The target is ferrous iron transport protein A from a Planctomycetaceae bacterium.

Target sequence: MFPLESLRSGETGRVVDVDGQLDLVQRLQELGLRLGATVQMLRSGSPLLIAIDGQRLSFRPDQRAMVLVEPAV

The site combines the target's N-terminus with strands that present acidic and hydrophobic side chains. The binder is an antibody Fv.

Starting design: VH: EVQLLESGGGLVQPGGSLRLSCAASGFNFSDRIMSWVRQAPGKGLEWVSAISDDGGSTYYADSVKGRFTISRDNSKNTLYLQMNSLRAEDTAVYYCVKVTNPNRPGSPEVLVSWGRGTTVTVSS VL: QSVLTQPPSVSEAPGQRVTIACSGSSSNTGYRYISWYQQLPGKAPTLLIYYDSYRASGVSDRFSGSKSGTSASLAISGLQSEDEADYYCAASDSSTSSTVFGGGTKVTVL

Computed backbone of the complex, before any changes:
């Protein structure tokens, strides 16, 4: 397992933990970034762009949260 | 922002007791494992104890087992360490630590955030 | 029993590269993932590296971690005076839900 930001463009991961500032974690989970969610990296970097359940989410990982993923098929 | 503020350290004689507290803020305290790590003067880091998110499981280093009790109050966002039968070798700075690990069996613990520490001195 | 061995000290000139070894001594299951902590003089430790090689948020890319078998390494490139600190490796022992620290390494910038 590894940080979300380590995915390369086009790679897919499954979320295994979301930890960080309280309000940021709550906001990310409300947008679909939660345990078991499948995430595709669309553009790596800062900010990064990901797809979750057909929605796009952008954020800067260095100040937000530690999001851990495992490889998904 | 994550904050961990330890208190309750002080000078105590051998055989005495102290209770350490750690006030936590800026994260969801009730869903995180918490830990105590200590550092004797001029020495390295020593893991002391850990407690599960709901308080149902507790873990101790052999050096403190039977003398120290870790606990938490999730309604107050507070971690505790009750230290009994104190010895000179318990003299150290005690750090409150927020732990992150994936919710998977056998996942390693990462000591993500550390408090500033509180000093315990056990001396005659 | 899981013991992590680090050299007590290392030193190098500014701008050079220093490497700190962290070796497991007896248990293969307790050393699957290594983390590294920096402790500046008079300060609390802070997380540098987790899961063998990933930098914590805000950590300079001059710091790198690696692991091969039961041996792990922290490298500091472009050594600067602010890197003078104690550095600790750690491993979680999944069988006992505990953390084992190495003895620490003092880095001196000459």
């Amino acid at each position: 397992m590894f940080p979300l930001e380590s995915l390369r463009s086009g790679e897919t991961g499954r979320v295994v933990d979301v930890d960080g500032q309280l309000d940021l974690v709550q906001r990310l989970q409300e947008l679909g970034l939660r345990l078991g969610a499948t995430v595709q990296m669309l553009r790596s970097g800062s900010p990064l762009l990901i797809a979750i359940d057909g929605q796009r989410l952008s954020f800067r990982p260095d100040q937000r949260a530690m999001v851990l993923v495992e490889p998904a098929v | 922002e994550v904050q961990l503020l330890e208190s309750g350290g002080g000078l105590v004689q051998p055989g005495g007791s102290l209770r350490l507290s750690c006030a936590a803020s800026g994260f969801n305290f009730s869903d995180r494992i918490m830990s105590w790590v200590r550092q004797a003067p001029g020495k390295g880091l020593e893991w002391v104890s850990a407690i599960s998110d709901d308080g149902g499981s507790t873990y101790y280093a052999d050096s403190v087992k039977g003398r120290f009790t870790i606990s938490r109050d999730n309604s107050k966002n507070t971690l505790y360490l009750q230290m009994n039968s104190l010895r000179a070798e318990d003299t150290a700075v005690y750090y409150c630590v927020k732990v992150t690990n994936p919710n998977r069996p056998g996942s390693p613990e990462v000591l993500v955030s550390w408090g500033r520490g509180t000093t315990v001195t056990v001396s005659s | 029993q899981s013991v992590l061995t680090q050299p007590p000290s290392v030193s190098e000139a500014p701008g050079q590269r220093v490497t700190i070894a962290c070796s497991g001594s007896s248990s293969n299951t307790g050393y699957r993932y290594i983390s590294w902590y920096q402790q500046l003089p008079g300060k609390a430790p802070t997380l540098l590296i987790y899961y063998d090689s990933y930098r914590a948020s805000g950590v300079s890319d001059r710091f790198s971690g690696s692991k091969s078998g039961t041996s792990a390494s922290l490298a500091i490139s472009g050594l600067q005076s602010e890197d003078e600190a104690d550095y600790y490796c750690a491993a979680s022992d999944s069988s006992t839900s505990s953390t084992v620290f190495g003895g620490g390494t003092k880095v001196t910038v000459l």

Numbering is sequential along each chain; binder residues are marked VH or VL, and unmarked residues are the target's. Every structure and effect described here comes from prediction, not measurement.

At the start, VH Arg32, Lys98 and Arg104 make salt bridges to the target's acids, Asp17, Asp19 and Glu70. VL Tyr50, Tyr51 and Tyr54 cover a patch formed by target Met1, Phe2, Pro3, Ser6, Met66 and Leu68.

## Mutant 1: VH Asn101Gly

VH Asn101, in CDR-H3, only grazes Asp17. With glycine here, computed binding goes up sharply, and this becomes the running best.

The glycine backbone hydrogen-bonds to Asp17. VH Thr100 now also packs against Met66, VH Pro108 meets Met1, and VL Tyr33 hydrogen-bonds to the Met1 backbone. Losing the side chain probably gives the loop the room or flexibility to settle against the strand.

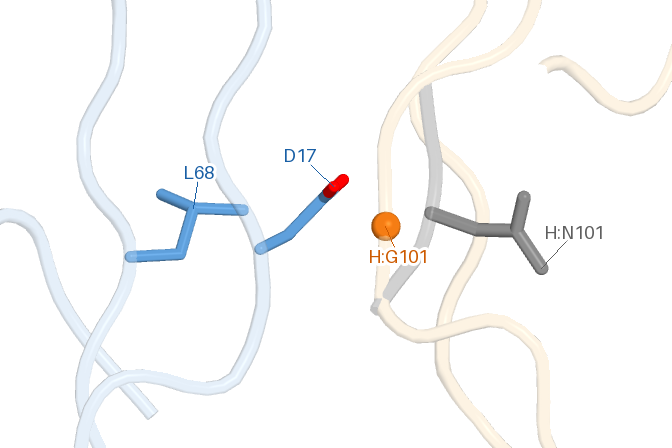
VH Asn101Gly beside Asp17 and Leu68, with the old side chain gray, the new residue orange and the target's residues blue. Each close-up shows one of several predicted models, with close polar atoms joined by dashes; the text counts only contacts that most of the models share.

## Mutant 2: VL Tyr51Asn, Ser57Asp

In CDR-L2, VL Tyr51 lies against Met1 and Leu68, while VL Ser57 touches Gln63 and hydrogen-bonds to its backbone. The mutant is a poorer predicted binder and is dropped.

The asparagine trades hydrophobic packing for a hydrogen bond to the Met1 backbone, and the aspartate touches Gln63 without bonding. Either loss could be responsible.

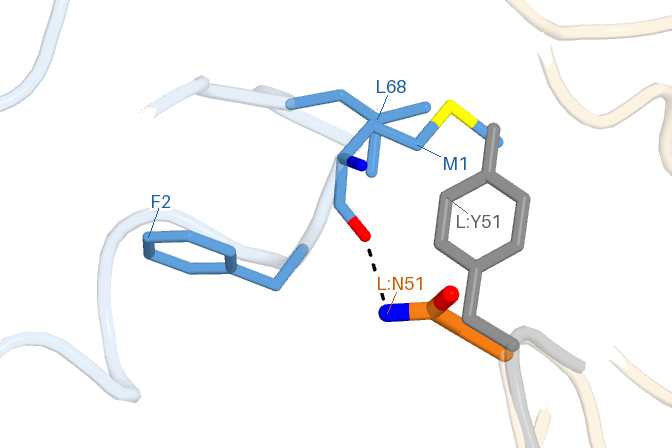
VL Tyr51Asn with Met1, Phe2 and Leu68.

## Mutant 3: VH Asn28Gly

VH Asn28, in CDR-H1, brushes Leu22. Computed binding hardly moves, so the running best stands. Glycine is just as marginal to Leu22, suggesting that the amide contributes little.

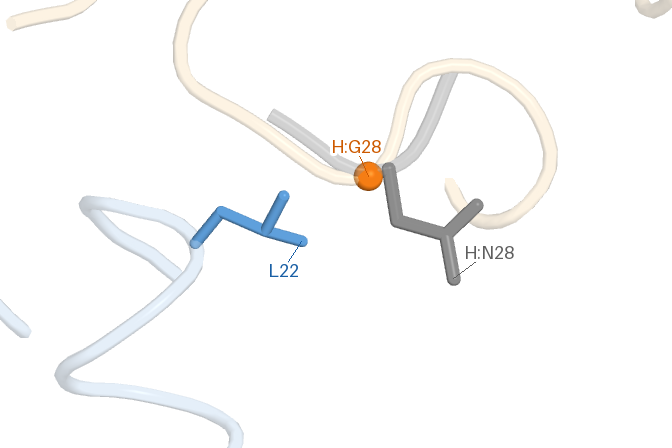
VH Asn28Gly near Leu22.

## Mutant 4: VH Phe27Trp

VH Phe27 makes glancing contact with Gly20 and Leu22. Tryptophan is predicted to be tolerated, but is not kept.

The larger ring engages them no further. Elsewhere, gains at Asp17 and Val18 may offset losses at Asp19 and Met1.

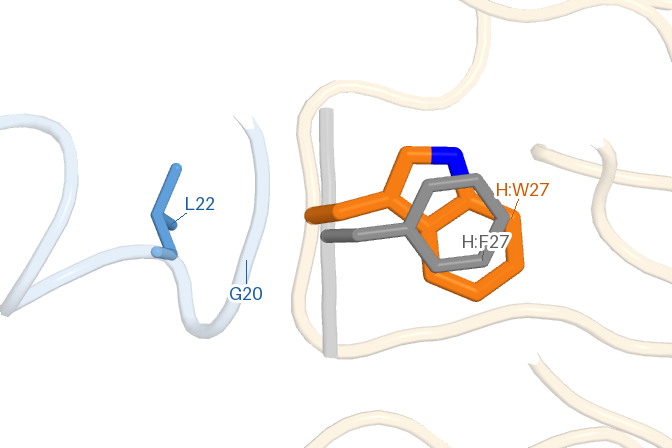
VH Phe27Trp beside Gly20 and Leu22.

## Mutant 5: VL Ser57Asn

VL Ser57 rests on Gln63 and bonds to its backbone. The mutation leaves computed binding about level, and serine stays. Asparagine preserves both interactions, probably because it too can donate a hydrogen bond, as aspartate ordinarily cannot.

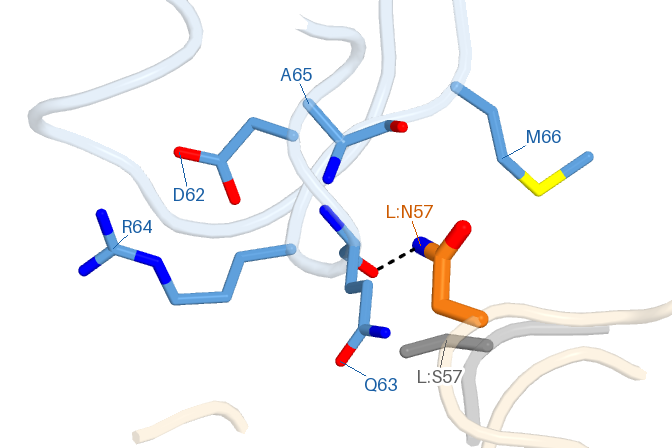
VL Ser57Asn against the target stretch from Asp62 to Met66.

## Mutant 6: VH Gly101Asn, VL Ser97Asn

VH Gly101 makes the backbone bond to Asp17; VL Ser97, in CDR-L3, has no lasting contact. The pair is predicted to be severely damaging and is discarded.

The complex cannot be modelled reliably, so there are no contacts to read. The reversion is the likelier cause, given what glycine alone does in mutant 1.

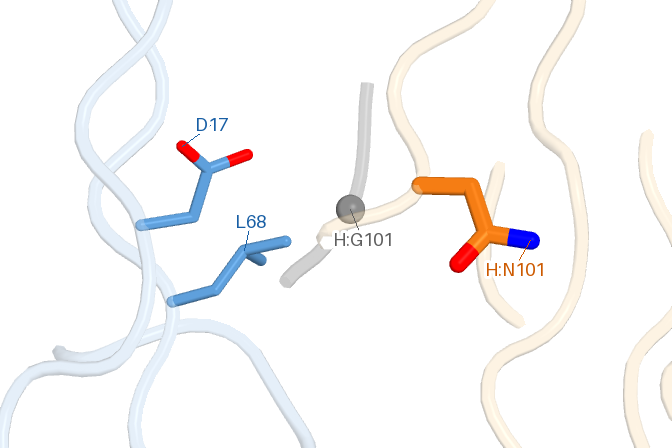
VH Gly101Asn with Asp17 and Leu68.

## Mutant 7: VH Pro108Ile, Val110Ile

Further along CDR-H3, VH Pro108 packs against Met1, and VH Val110 has no consistent partner. This is a better predicted binder, and both mutations pass into the running best.

VH Ile108 gives up Met1, while VH Ile110 just reaches Met66 and Leu68. Extending toward that hydrophobic surface may help, although such light contact is a thin explanation, and this mutant cannot apportion the credit.

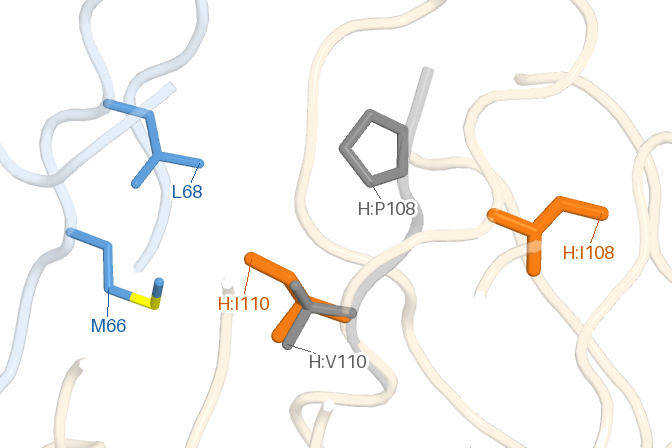
VH Pro108Ile and Val110Ile with target Met66 and Leu68, the old binder superposed on the new pose.

## Mutant 8: VL Tyr54Phe, Ser97Asn

VL Tyr54 covers Phe2, Pro3 and Ser6, whereas VL Ser97 sits off the interface. Computed binding is essentially unchanged, and neither mutation is retained.

Phenylalanine covers the same residues, and the asparagine finds no partner. The tyrosine hydroxyl therefore looks dispensable.

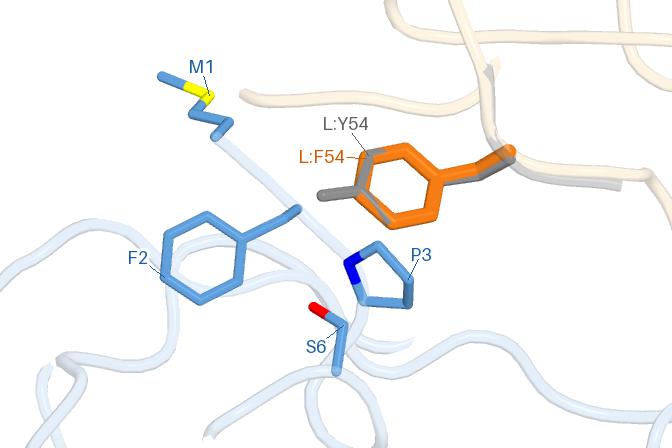
VL Tyr54Phe with Met1, Phe2, Pro3 and Ser6.

## Mutant 9: VH Phe27Leu, VL Tyr51Phe

VH Phe27 skims Gly20 and Leu22, and VL Tyr51 now packs against Met1, Phe2 and Leu68. Computed binding goes down steeply, so the running best holds.

Leucine skims only Leu22. The new phenylalanine keeps the tyrosine's partners and adds Pro3, while VL Tyr54 loses Phe2. These small shifts do not explain so large a fall, and neither mutation is tested alone.

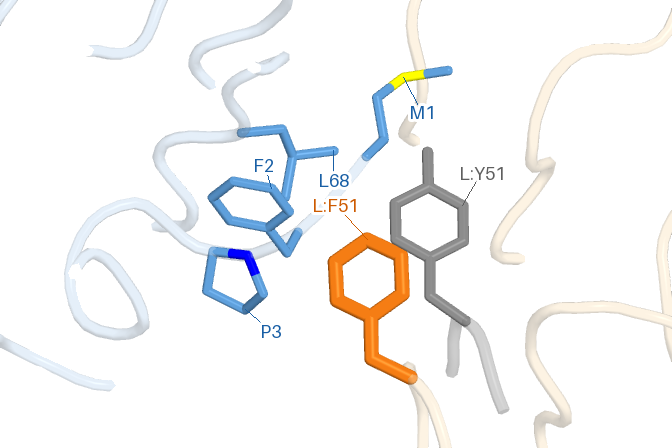
VL Tyr51Phe among Met1, Phe2, Pro3 and Leu68.

## Mutant 10: VH Ile108Pro, VL Ser97Asn

Neither VH Ile108 nor VL Ser97 touches the target consistently. The changes are predicted to be tolerated, without a gain, and are not adopted.

The restored proline meets Met1 again, and the asparagine remains unengaged. Since this reversion appears to cost nothing, VH Ile110 probably accounts for the gain in mutant 7.

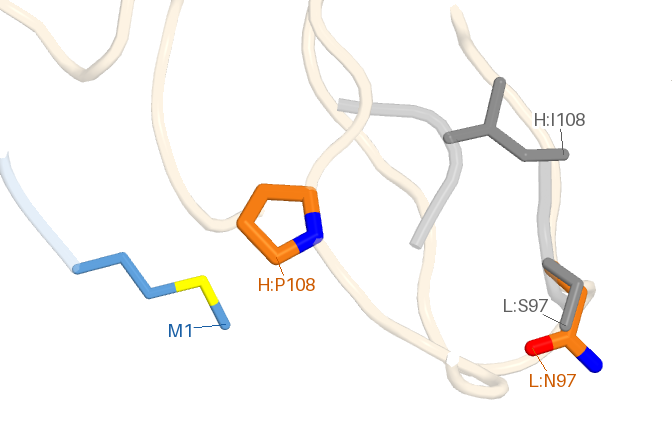
VH Ile108Pro and VL Ser97Asn with target Met1, the old binder superposed on the new pose.

## Mutant 11: VH Gly26Tyr, VL Tyr33Gly

VH Gly26 lightly touches Gly20, Gln21 and Leu22. VL Tyr33, in CDR-L1, packs against Met1 and hydrogen-bonds to its backbone. The result is a much poorer predicted binder and is set aside.

VH Tyr26 merely brushes Leu22, and VL Gly33 loses Met1 altogether. Uncovering Met1 is a plausible cause, though replacing the glycine could also strain CDR-H1.

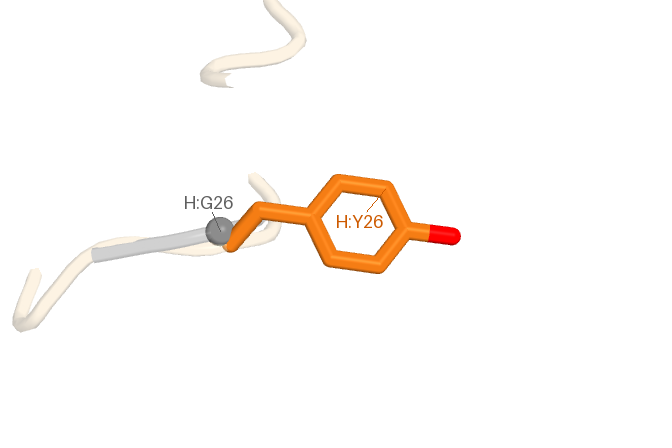
VH Gly26Tyr, with no target residue close enough to draw.

## Mutant 12: VH Ile110Tyr, VL Tyr33Leu

VH Ile110 sits at the edge of Met66 and Leu68, and VL Tyr33 holds Met1. Together the mutations are predicted to be very damaging, and both are dropped.

VH Tyr110 grazes only Leu68, and VL Leu33 scarcely reaches Met1. VL Tyr51 picks up Pro3 and a bond to the Met1 backbone, while VL Tyr54 loses Phe2. Excess bulk in CDR-H3, the missing CDR-L1 tyrosine, or both may be to blame.

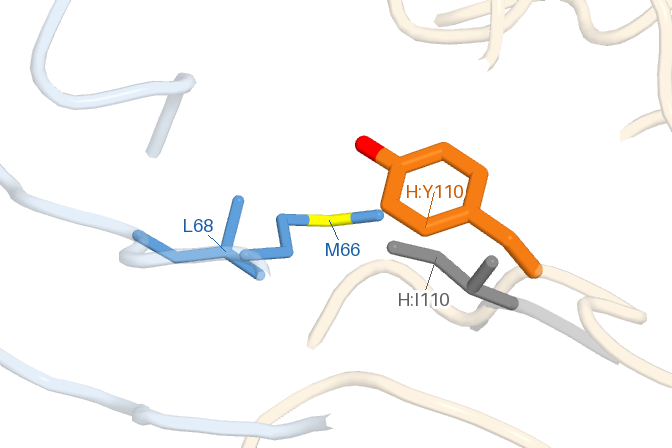
VH Ile110Tyr beside Met66 and Leu68.

## Mutant 13: VL Tyr50Arg, Tyr51Thr

The framework residue VL Tyr50 lies on Met66, and VL Tyr51 on Met1, Phe2 and Leu68. Computed binding falls a long way, so both tyrosines stay.

Arginine still meets Met66, but threonine only brushes Pro3. VL Tyr54 swaps its Phe2 and Ser6 packing for a hydrogen bond to Ser6, and VL Ser57 loses its bond to Gln63. Although VH Ile108 gains Met1, the hydrophobic patch seems to be left poorly covered.

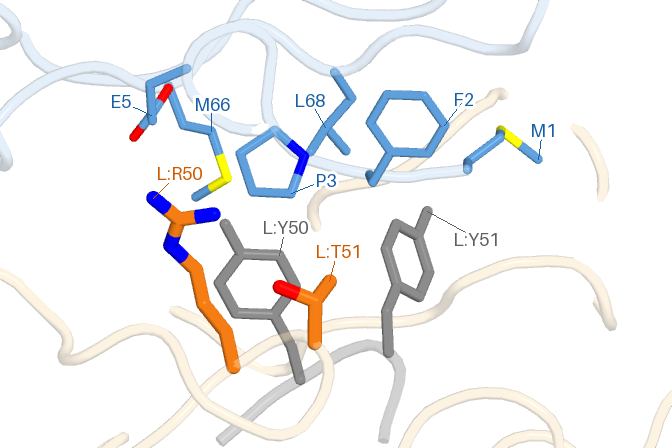
VL Tyr50Arg and Tyr51Thr with target Met1, Phe2, Pro3, Glu5, Met66 and Leu68.

## Mutant 14: VH Glu109Trp

VH Glu109 has only a faint contact with Met1. Tryptophan makes a poorer predicted binder and is not kept.

The indole finds no stable partner, and VL Tyr33 loses its bond to Met1. The effect may be indirect, but that bond also disappears without penalty in mutant 4, so the contacts leave the cause open.

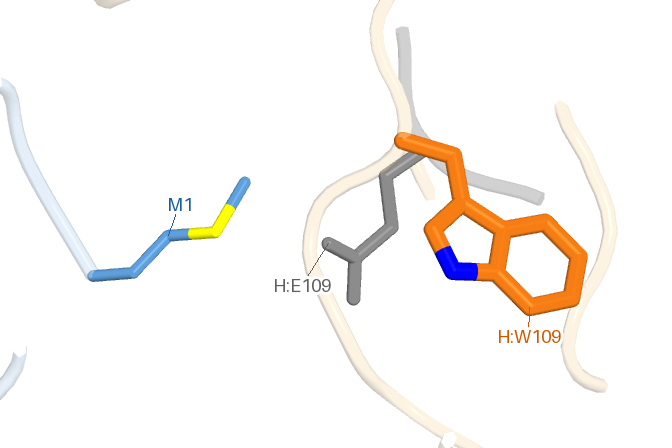
VH Glu109Trp near Met1.

## Mutant 15: VH Arg32Val, Arg104Pro

VH Arg32 forms salt bridges with Asp17 and Asp19, as VH Arg104 does with Glu70. Replacing both is predicted to be highly damaging, and the running best is unchanged.

No trustworthy binding mode emerges. Neither replacement can pair with a carboxylate, which is the likely problem, though proline may also distort CDR-H3.

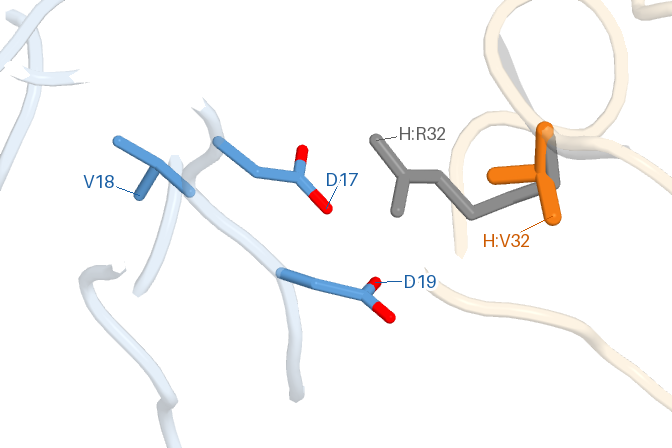
VH Arg32Val with Asp17, Val18 and Asp19, the mutant superposed on the earlier design's pose.

## Mutant 16: VL Tyr54Met

The ring of VL Tyr54 spans Phe2, Pro3 and Ser6. With methionine, computed binding goes down sharply, and tyrosine is retained.

Only the Pro3 contact survives. Since phenylalanine is tolerated here, the position appears to need a broad aromatic face that a flexible hydrophobic chain cannot supply.

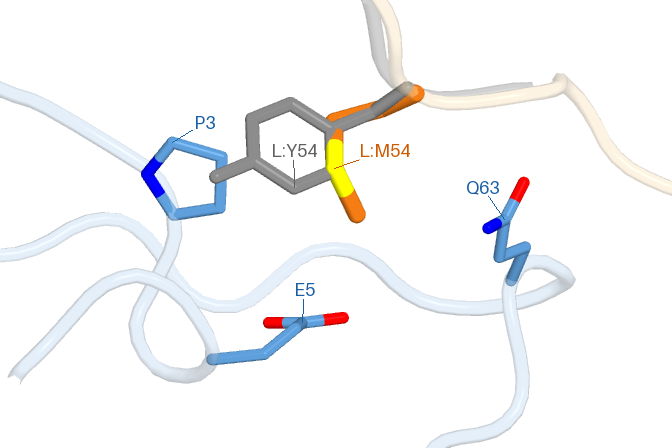
VL Tyr54Met with Pro3, Glu5 and Gln63, the old binder superposed on the new pose.

## Mutant 17: VL Tyr54Met, Ser57Tyr

VL Tyr54 again starts on Phe2, Pro3 and Ser6, with VL Ser57 bonded to the Gln63 backbone. This is a far poorer predicted binder and is discarded.

Methionine keeps only Pro3, which VL Tyr51 now also contacts. VL Tyr57 packs against Gln63 and Arg64 but lacks the hydrogen bond. The added packing apparently cannot replace the ring at VL position 54.

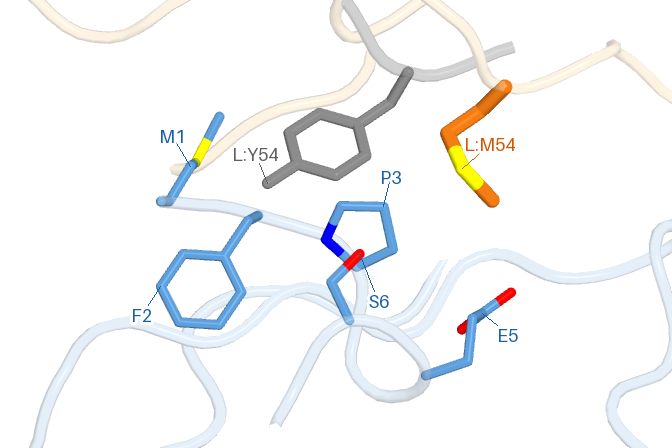
VL Tyr54Met with Met1, Phe2, Pro3, Glu5 and Ser6.

## What the target wants

The best design overall is mutant 7, carrying VH Asn101Gly, Pro108Ile and Val110Ile. It is a far better predicted binder than the starting Fv, with a moderately confident modelled interface.

Final design: VH: EVQLLESGGGLVQPGGSLRLSCAASGFNFSDRIMSWVRQAPGKGLEWVSAISDDGGSTYYADSVKGRFTISRDNSKNTLYLQMNSLRAEDTAVYYCVKVTGPNRPGSIEILVSWGRGTTVTVSS VL: QSVLTQPPSVSEAPGQRVTIACSGSSSNTGYRYISWYQQLPGKAPTLLIYYDSYRASGVSDRFSGSKSGTSASLAISGLQSEDEADYYCAASDSSTSSTVFGGGTKVTVL

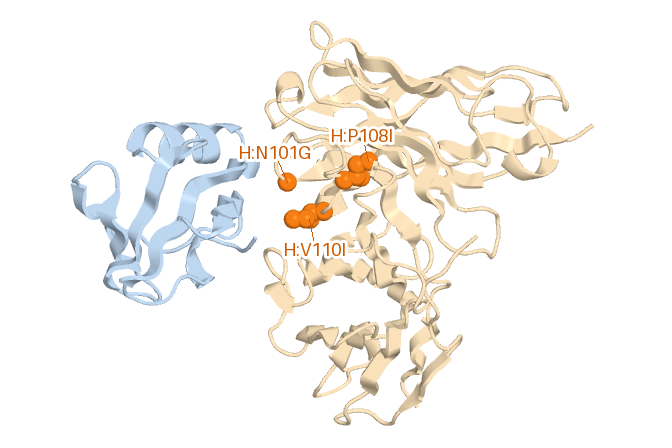
The final complex, with the target pale blue, the binder pale orange and side chains that differ from the start as orange spheres.

Opposite the target's acids, the predictions favor positive charge: VH Arg32 at Asp17 and Asp19, VH Lys98 at Asp19, and VH Arg104 at Glu70. The clearest gain comes from VH Gly101, whose backbone bonds to Asp17. Beside it, VH Thr100 engages Asp19 and Met66, and VH Pro102 covers Met1 and Val16. Isoleucine seems to suit VH position 110.

Over the hydrophobic patch, they favor tyrosines at VL positions 33, 50 and 51, although those are only changed in pairs of mutations, and tyrosine or phenylalanine at VL position 54. A small hydrogen-bond donor at VL position 57 suits the Gln63 backbone.

They argue against stripping these rings, removing both arginines, restoring VH Asn101 or placing tryptophan at VH position 109. None of the changes tried near Leu22 brings a predicted gain.